# A minibinder against a Thermanaeromonas CAAX protease self-immunity protein

The starting design is a 68-residue minibinder whose two helices lie against a largely helical, hydrophobic face of the CAAX protease self-immunity protein from Thermanaeromonas. All structures and binding effects described here are computed, not measured.

Target sequence: MPELKAVLVGSLAAVLAWPVNRFFLPKWRFNISLWGPLWEEGLKTGLALAWGGSLFFAHFTFGLIEGAWEWSWGRKGAAWAAIGGHTLFGLAAVLAWWASNSPFWAWGAGALLHIGWNLFLYFLHRQFPSP

Starting design: DDDDSPEDKRMIKAAVKGLKRLLKFLKSVLKRLQAKADSGDATSTVLALIKAAKLLIKVVKAFIAALQ

Structure prediction before any mutation:
Amino acid sequence: MPELKAVLVGSLAAVLAWPVNRFFLPKWRFNISLWGPLWEEGLKTGLALAWGGSLFFAHFTFGLIEGAWEWSWGRKGAAWAAIGGHTLFGLAAVLAWWASNSPFWAWGAGALLHIGWNLFLYFLHRQFPSP
Amino acid sequence: DDDDSPEDKRMIKAAVKGLKRLLKFLKSVLKRLQAKADSGDATSTVLALIKAAKLLIKVVKAFIAALQ
């Protein structure tokens, strides 16, 4: 059942990403914008390809878990951003996989879009700062 | 008043370069998908991937514009 495998992959990726993000939380403010996406996309894409789960659903599930976490802390905008962002990263990974059958390109396309997303949100937030 | 450090500017420039490469890749993928659809292989999957590629091209263009 590829959907069940994808849900398990996305959930496992989210659980594994938390300690990496905590132990490598940056003294440098772009570490989450660069290293986080590289590691997270590696977990999602790598586990999905290794277990035969859906690339798209693994990313979507990751986004749902992150979104639920953000929502539970009252950060509704971040919750929707998580769901939407990881859906987009999954589409990029799927397209690259379709085009190349390369785990490297599937990972790279997702990671580049994720980095761009985080940087875009960072600079959007800077232009419209919250009180 | 936001100041971009030299390190921030280098990271943004590298990210923009990567996004431009991703954009070129996505356009190439879209071309291949459209050719596949035009050749009679317009399955529901191919059509969905065409829509996804078009969406992502728009998204990547917006990111590049915002970061330059």

On binder helix 1, L19 rests on target G116, L22 on target A109, L112 and L113, and F25 on target A96 and A99. Binder V29, R32 and L33 gather around target W98. On helix 2, binder L49 also reaches target W98, L56 covers target L88, L91 and A92, and F63 lies across target L113, G116, W117 and F120. Near the N-terminus, binder D4 and D8 form salt bridges with target R126 and R29, respectively.

Every swap is made in the binder. Each design is built from and compared with the reference, the best design up to that point.

## Design 1: V29→A, L33→I and L49→M

Predicted binding to the target, given V29→A, L33→I and L49→M, rises. On helix 1, A29 gives up valine's contact with target W98 and only grazes target A99, while I33 stays on W98. On helix 2, M49 keeps leucine's partners, target L95 and W98.

Binder T45 and V46 now reach that tryptophan as R32 leaves it, and binder F25 shifts from target A99 to S100. A smaller side chain at 29 and a flexible one at 49 may let helix 2 settle around the indole ring, though no swap is isolated. This design becomes the reference.

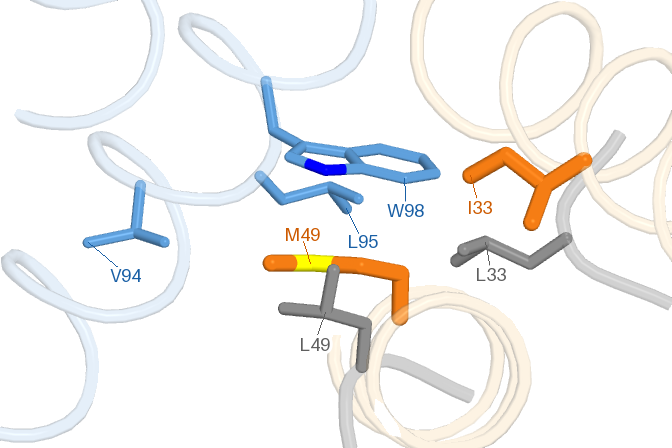
L49→M and L33→I beside target V94, L95 and W98, with old side chains in gray, new ones in orange and target residues in blue. These views use one predicted model apiece and draw its polar contacts as dashes; the text follows the consensus of the predictions, so the two can differ.

## Design 2: D4→Q and F63→Y

When introduced into this binder, D4→Q and F63→Y greatly impair predicted binding. D4 has no stable partner in the reference, and Q4 only brushes target R126. Y63 retains phenylalanine's contacts with target L113, G116, W117 and F120, but binder L19 comes off target G116. The added hydroxyl may be poorly accommodated in this nonpolar patch, although the contacts alone do not explain so large a loss.

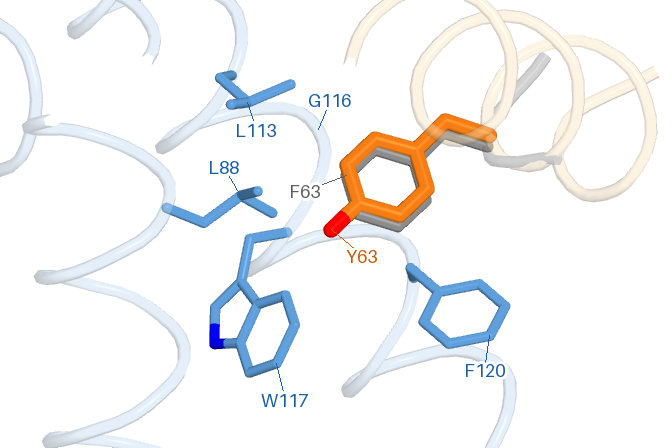
F63→Y among target L88, L113, G116, W117 and F120.

## Design 3: D4→E, L22→Y and I33→F

The predicted result for D4→E, L22→Y and I33→F is a large setback. E4 makes only glancing contact with target F123 and R126. Y22 keeps target A109 and L112 but loses L113, so a long ring may fit this spot less well than leucine. F33 spreads from target W98 onto L95 and A99, while binder V46 loses W98. The wider reach at 33 does not rescue the combination.

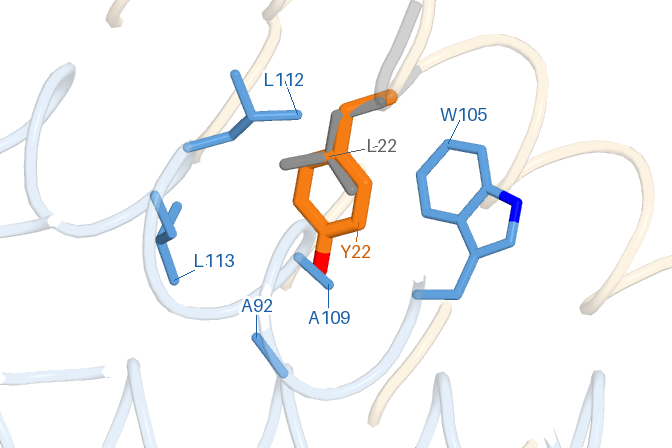
L22→Y near target A92, W105, A109, L112 and L113.

## Design 4: D8→Q and L67→V

As a variant of the reference, the design with D8→Q and L67→V is predicted to bind about equally well. D8 only skims target R29 in the reference, whereas Q8 settles against target N31 and I32. Nearby, binder D4 gains a hydrogen bond to target Y122, and binder M11 loses target F30 and L34. At the end of helix 2, V67 holds target L119 and F123 just as leucine does, suggesting that a shorter side chain suffices. The reference stays unchanged.

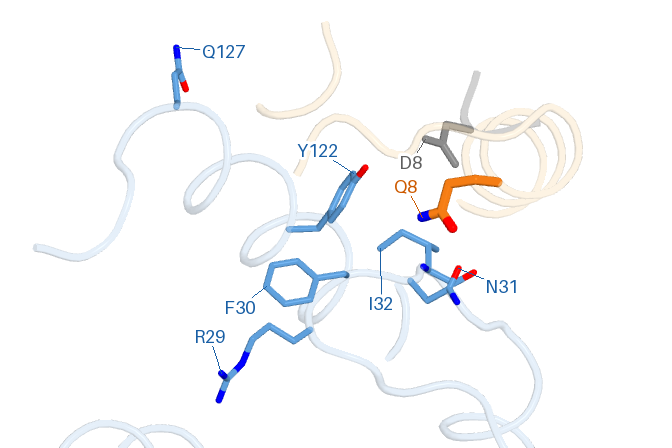
D8→Q with target R29, F30, N31, I32, Y122 and Q127.

## Design 5: T45→I, M49→V and L56→Y

With T45→I, M49→V and L56→Y, predicted binding drops sharply. No reliable pose emerges, so the new contacts are unknown. In the reference, T45 touches target W98, M49 spans target L95 and W98, and L56 covers target L91 and A92. Valine may be too short to replace methionine, and tyrosine brings a hydroxyl to a hydrophobic site, but these remain guesses.

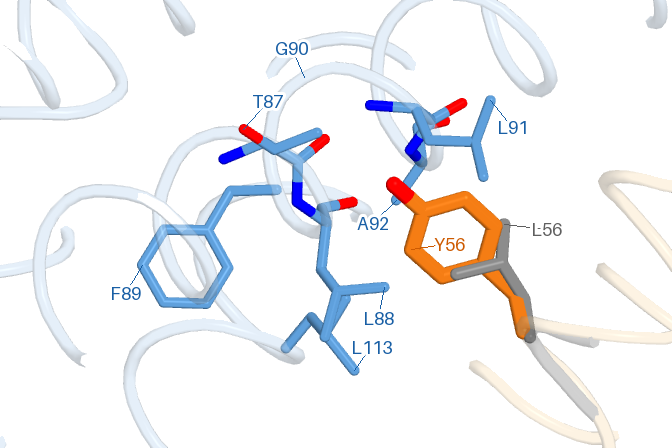
L56→Y, laid onto the earlier design's pose, with target T87, L88, F89, G90, L91, A92 and L113.

## Design 6: L22→A and L56→N

Introducing L22→A and L56→N severely weakens predicted binding, and the binder again cannot be placed with confidence. Alanine removes most of the side chain that lies on target A109, L112 and L113. Asparagine puts a polar amide where leucine meets target L91 and A92. Weakening a hydrophobic contact on each helix at once plausibly leaves too little to hold the pose.

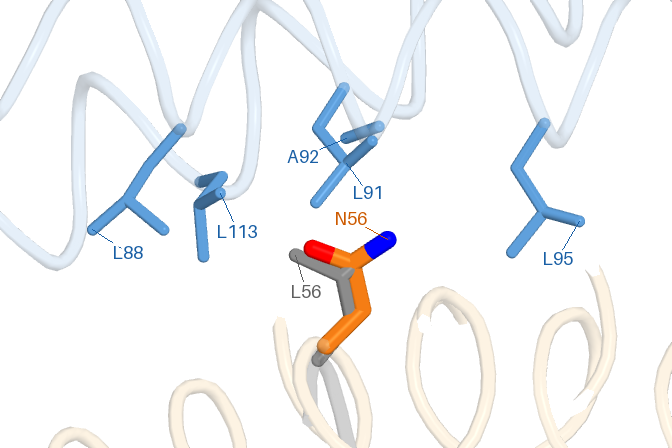
L56→N, laid onto the earlier design's pose, near target L88, L91, A92, L95 and L113.

## Design 7: L22→I and F63→L

In summary, L22→I and F63→L amount to a major predicted setback. I22 keeps target A109 and L112 but trades L113 for W105. L63 keeps target W117 and F120 but no longer reaches L113 or G116. Both positions thus abandon target L113. Glycine has no side chain and leaves a flat spot on a helix, which a phenyl ring probably covers better than leucine. Even swaps that remain hydrophobic can be costly when the shape changes.

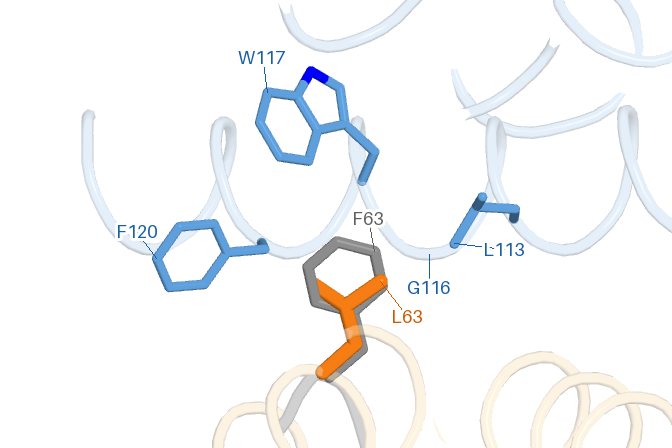
F63→L beside target L113, G116, W117 and F120.

## Design 8: D3→P, M49→L and L56→N

The variant with D3→P, M49→L and L56→N is predicted to be a much weaker binder than the reference. D3 has no lasting contact, whereas P3 makes a backbone hydrogen bond to target R126. L49 keeps target L95 and W98, but binder T45 and V46 both lose W98. N56 keeps target A92 and exchanges L91 for L95, placing its amide against nonpolar side chains. Both designs with N56 fare badly, consistent with a cost for burying that amide.

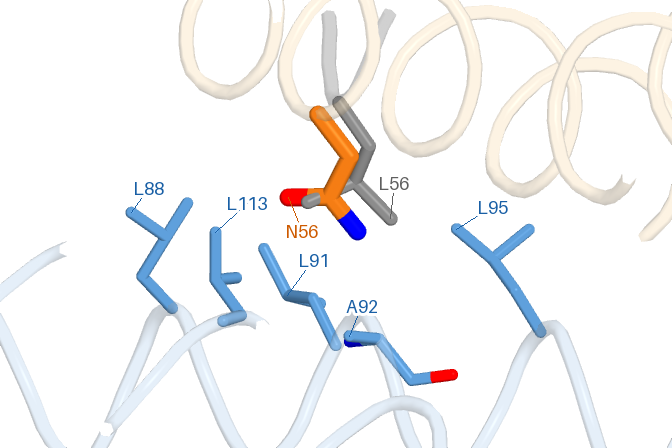
L56→N with target L88, L91, A92, L95 and L113.

## Design 9: G18→Y and V46→W

Given G18→Y and V46→W, computed binding falls steeply, and no trustworthy pose is found. In the reference, G18 sits just within reach of target L112, and V46 lies against target W98. Both swaps put large rings where small residues already approach the target, so crowding at either site is a reasonable inference.

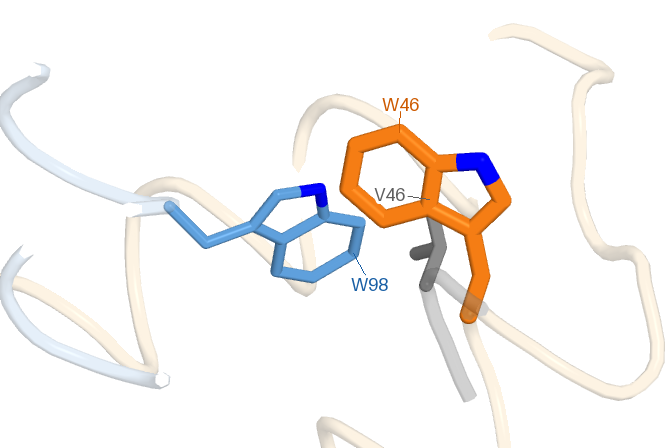
V46→W beside target W98.

## Design 10: T45→L and M49→W

Placed in this binder, T45→L and M49→W strongly impair predicted binding. L45 loses threonine's contact with target W98. W49 keeps target L95 and picks up L91 and V94, but it too leaves W98, as does binder V46. The bulky ring may redirect this part of helix 2, and its new contacts apparently cannot replace those around the target's tryptophan.

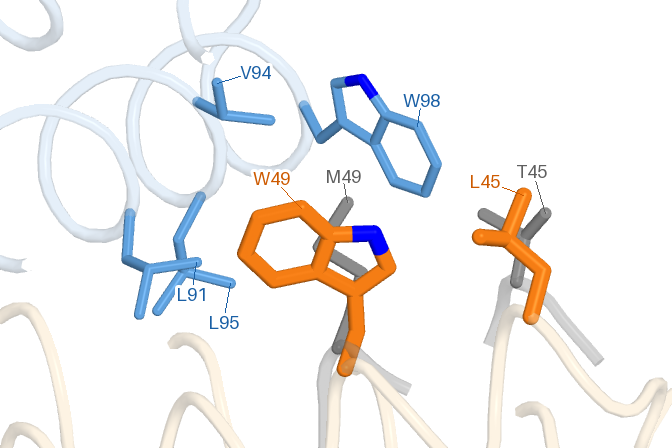
M49→W and T45→L with target L91, V94, L95 and W98.

## Design 11: R21→G, F25→N and I33→L

For R21→G, F25→N and I33→L, the prediction is a large step back. G21 loses arginine's light touch on target W105, and glycine tends to destabilize a helix. F25 spans target A96, S100 and W105, but the small, polar N25 keeps only W105. L33 stays on target W98, where binder R32 returns and binder T45 and V46 drop away. Losing the ring at 25 is one likely contributor.

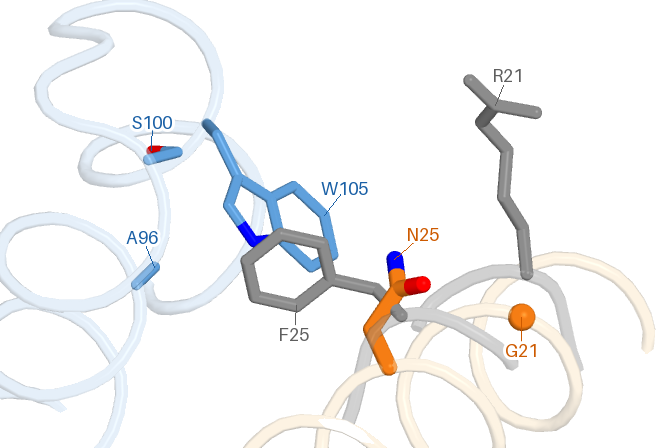
F25→N and R21→G near target A96, S100 and W105.

## Design 12: A15→I and F25→M

Relative to the reference, the design with A15→I and F25→M is expected to bind far more weakly. I15 turns alanine's marginal contact with target I115 and L119 into fuller packing. M25 keeps target A96 but loses S100 and W105, and binder T45 and V46 again leave target W98. Hydrophobicity alone may not replace the flat ring at 25, though extra bulk at 15 could also shift the helix.

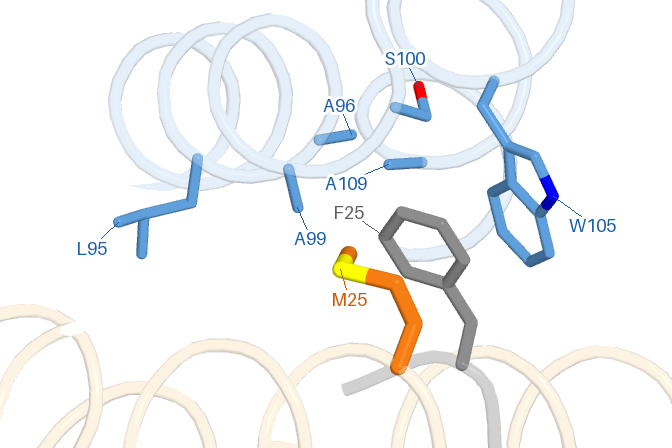
F25→M among target L95, A96, A99, S100, W105 and A109.

## Design 13: D4→F, G18→W and F25→Y

Modelled binding, given D4→F, G18→W and F25→Y, declines steeply, with no dependable pose. F4 replaces a loop residue that has no steady partner, W18 adds bulk beside target L112, and Y25 adds a hydroxyl to the ring lying on target A96, S100 and W105. Both designs with an aromatic at 18 lose their pose, hinting at limited room there. Tyrosine at 25 cannot be judged separately.

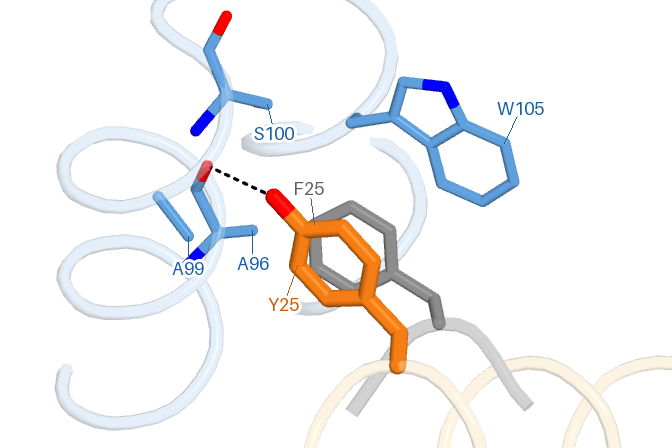
F25→Y with target A96, A99, S100 and W105.

## Design 14: L19→M, L26→V and L67→A

Introduced together, L19→M, L26→V and L67→A have little effect on predicted binding. M19 stays on target G116, and V26, like leucine, only grazes target L95. A67 keeps target F123 and releases L119. As in design 4, shortening position 67 is tolerated, and binder D4 gains a hydrogen bond to target Y122. These positions appear forgiving, but the swaps are not carried forward.

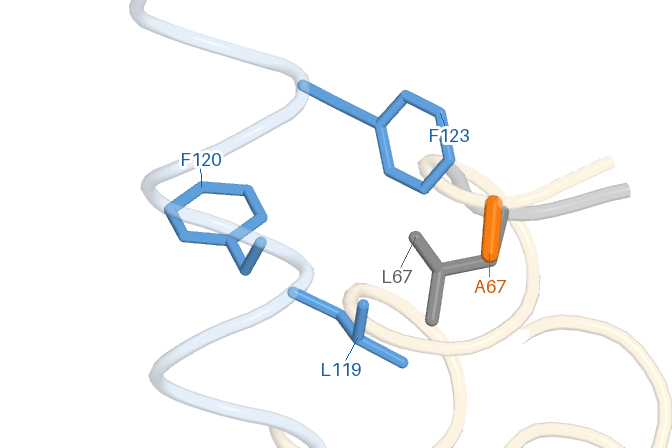
L67→A beside target L119, F120 and F123.

## Design 15: F25→A, I33→M and L67→F

Taken together, F25→A, I33→M and L67→F are a predicted setback. A25 loses all of phenylalanine's contacts. M33 adds target L95 to W98, and F67 adds target G116 and F120 to L119 and F123, while binder M11 loses target F30 and L34. The loss is milder than in the other designs that replace F25, perhaps because the added packing partly compensates.

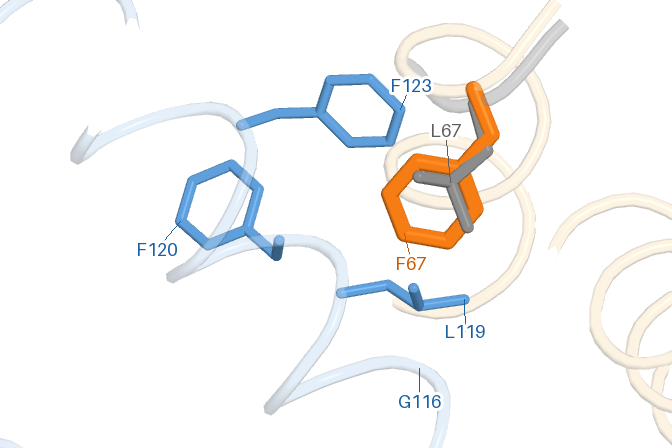
L67→F against target G116, L119, F120 and F123.

## Design 16: L19→E, A52→L and L56→F

As a variant of the reference, the design with L19→E, A52→L and L56→F is a roughly equal binder in the prediction. E19 replaces leucine's packing on target G116 with a hydrogen bond to its backbone. L52 stays on target L91. F56 keeps target L91 and A92 and extends to L88 and L113. Position 56 can therefore accept a ring in this context, suggesting that size alone does not explain design 5. The reference is retained.

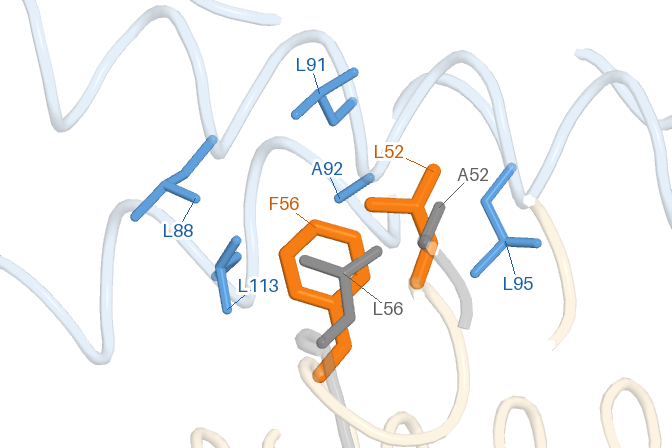
L56→F and A52→L with target L88, L91, A92, L95 and L113.

## Design 17: D8→E and M49→L

Predicted binding goes down with D8→E and M49→L. E8 exchanges a faint contact with target R29 for a salt bridge to target R126, which may be worth little if exposed to water. L49 keeps target L95 and W98, but binder T45 loses W98 and binder A52 loses target L91, while binder K36 and A53 gain target W98 and L95, respectively. As in design 8, restoring leucine accompanies a rearranged helix 2, so methionine's flexibility may matter.

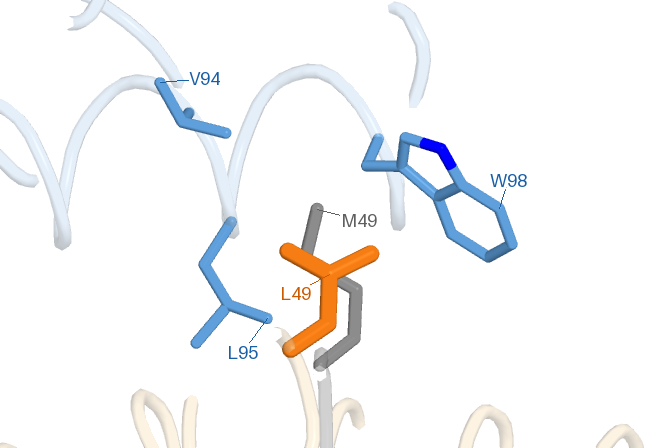
M49→L beside target V94, L95 and W98.

## Design 18: D3→P and D8→Y

When introduced into this binder, D3→P and D8→Y improve predicted binding. P3 lies against target Y122 and R126, where aspartate has no steady contact. Y8 leaves the fringe of target R29 to pack on target F30 and Y122. Binder M49 adds target V94, and binder M11 loses target L34.

Proline restricts the loop, and both new rings offer surface to the target's aromatics, which may suit this region better than carboxylates do. P3 also appears in the much weaker design 8, so it guarantees nothing alone. This design becomes the reference.

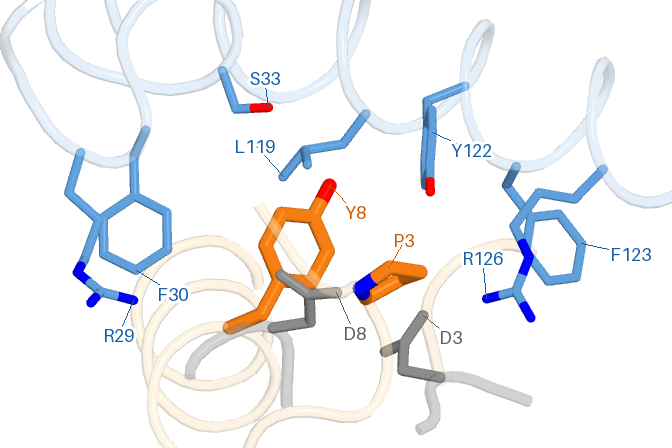
D8→Y and D3→P with target R29, F30, S33, L119, Y122, F123 and R126.

## The final design

Design 18 is the best overall, carrying D3→P, D8→Y, V29→A, L33→I and L49→M. It is predicted to bind far better than the starting design, with a confidently modelled interface.

Final sequence: DDPDSPEYKRMIKAAVKGLKRLLKFLKSALKRIQAKADSGDATSTVLAMIKAAKLLIKVVKAFIAALQ

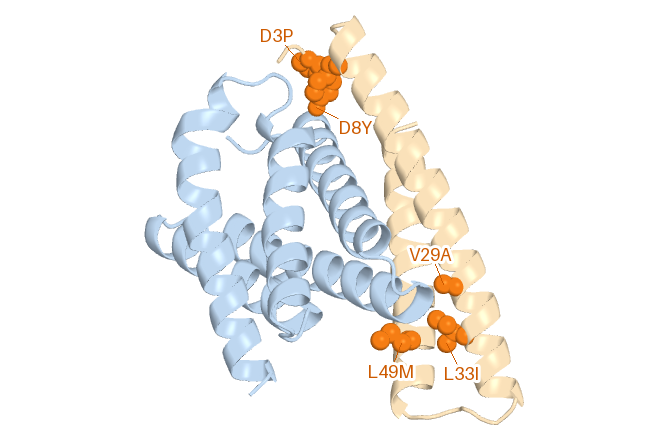
The whole final complex, with the target in pale blue, the binder in pale orange and side chains that differ from the start as orange spheres.

## What this target wants from a binder

The predictions favor closely fitted hydrophobic packing, though every design combines swaps, so each positional preference is an inference. Target W98 is best surrounded by modest side chains, binder I33, T45 and V46, together with a flexible M49 and a small A29 nearby. The favored anchors are leucine at binder 22 on target A109 and L112, phenylalanine at 25 on target A96, S100 and W105, and phenylalanine at 63 over target G116 and its neighbors. Binder 56 suits leucine, or possibly phenylalanine, against target L91 and A92. Near target F30 and Y122, the models favor binder P3 and Y8 over the original aspartates, while binder 19, 26 and 67 allow some latitude.

The predictions argue against large rings at binder 18, 46 and 49, polar groups at 56 and 63, and even conservative replacements of L22, F25 and F63. They also give little reason to pursue an extra salt bridge or broader packing if it disturbs the fit around target W98.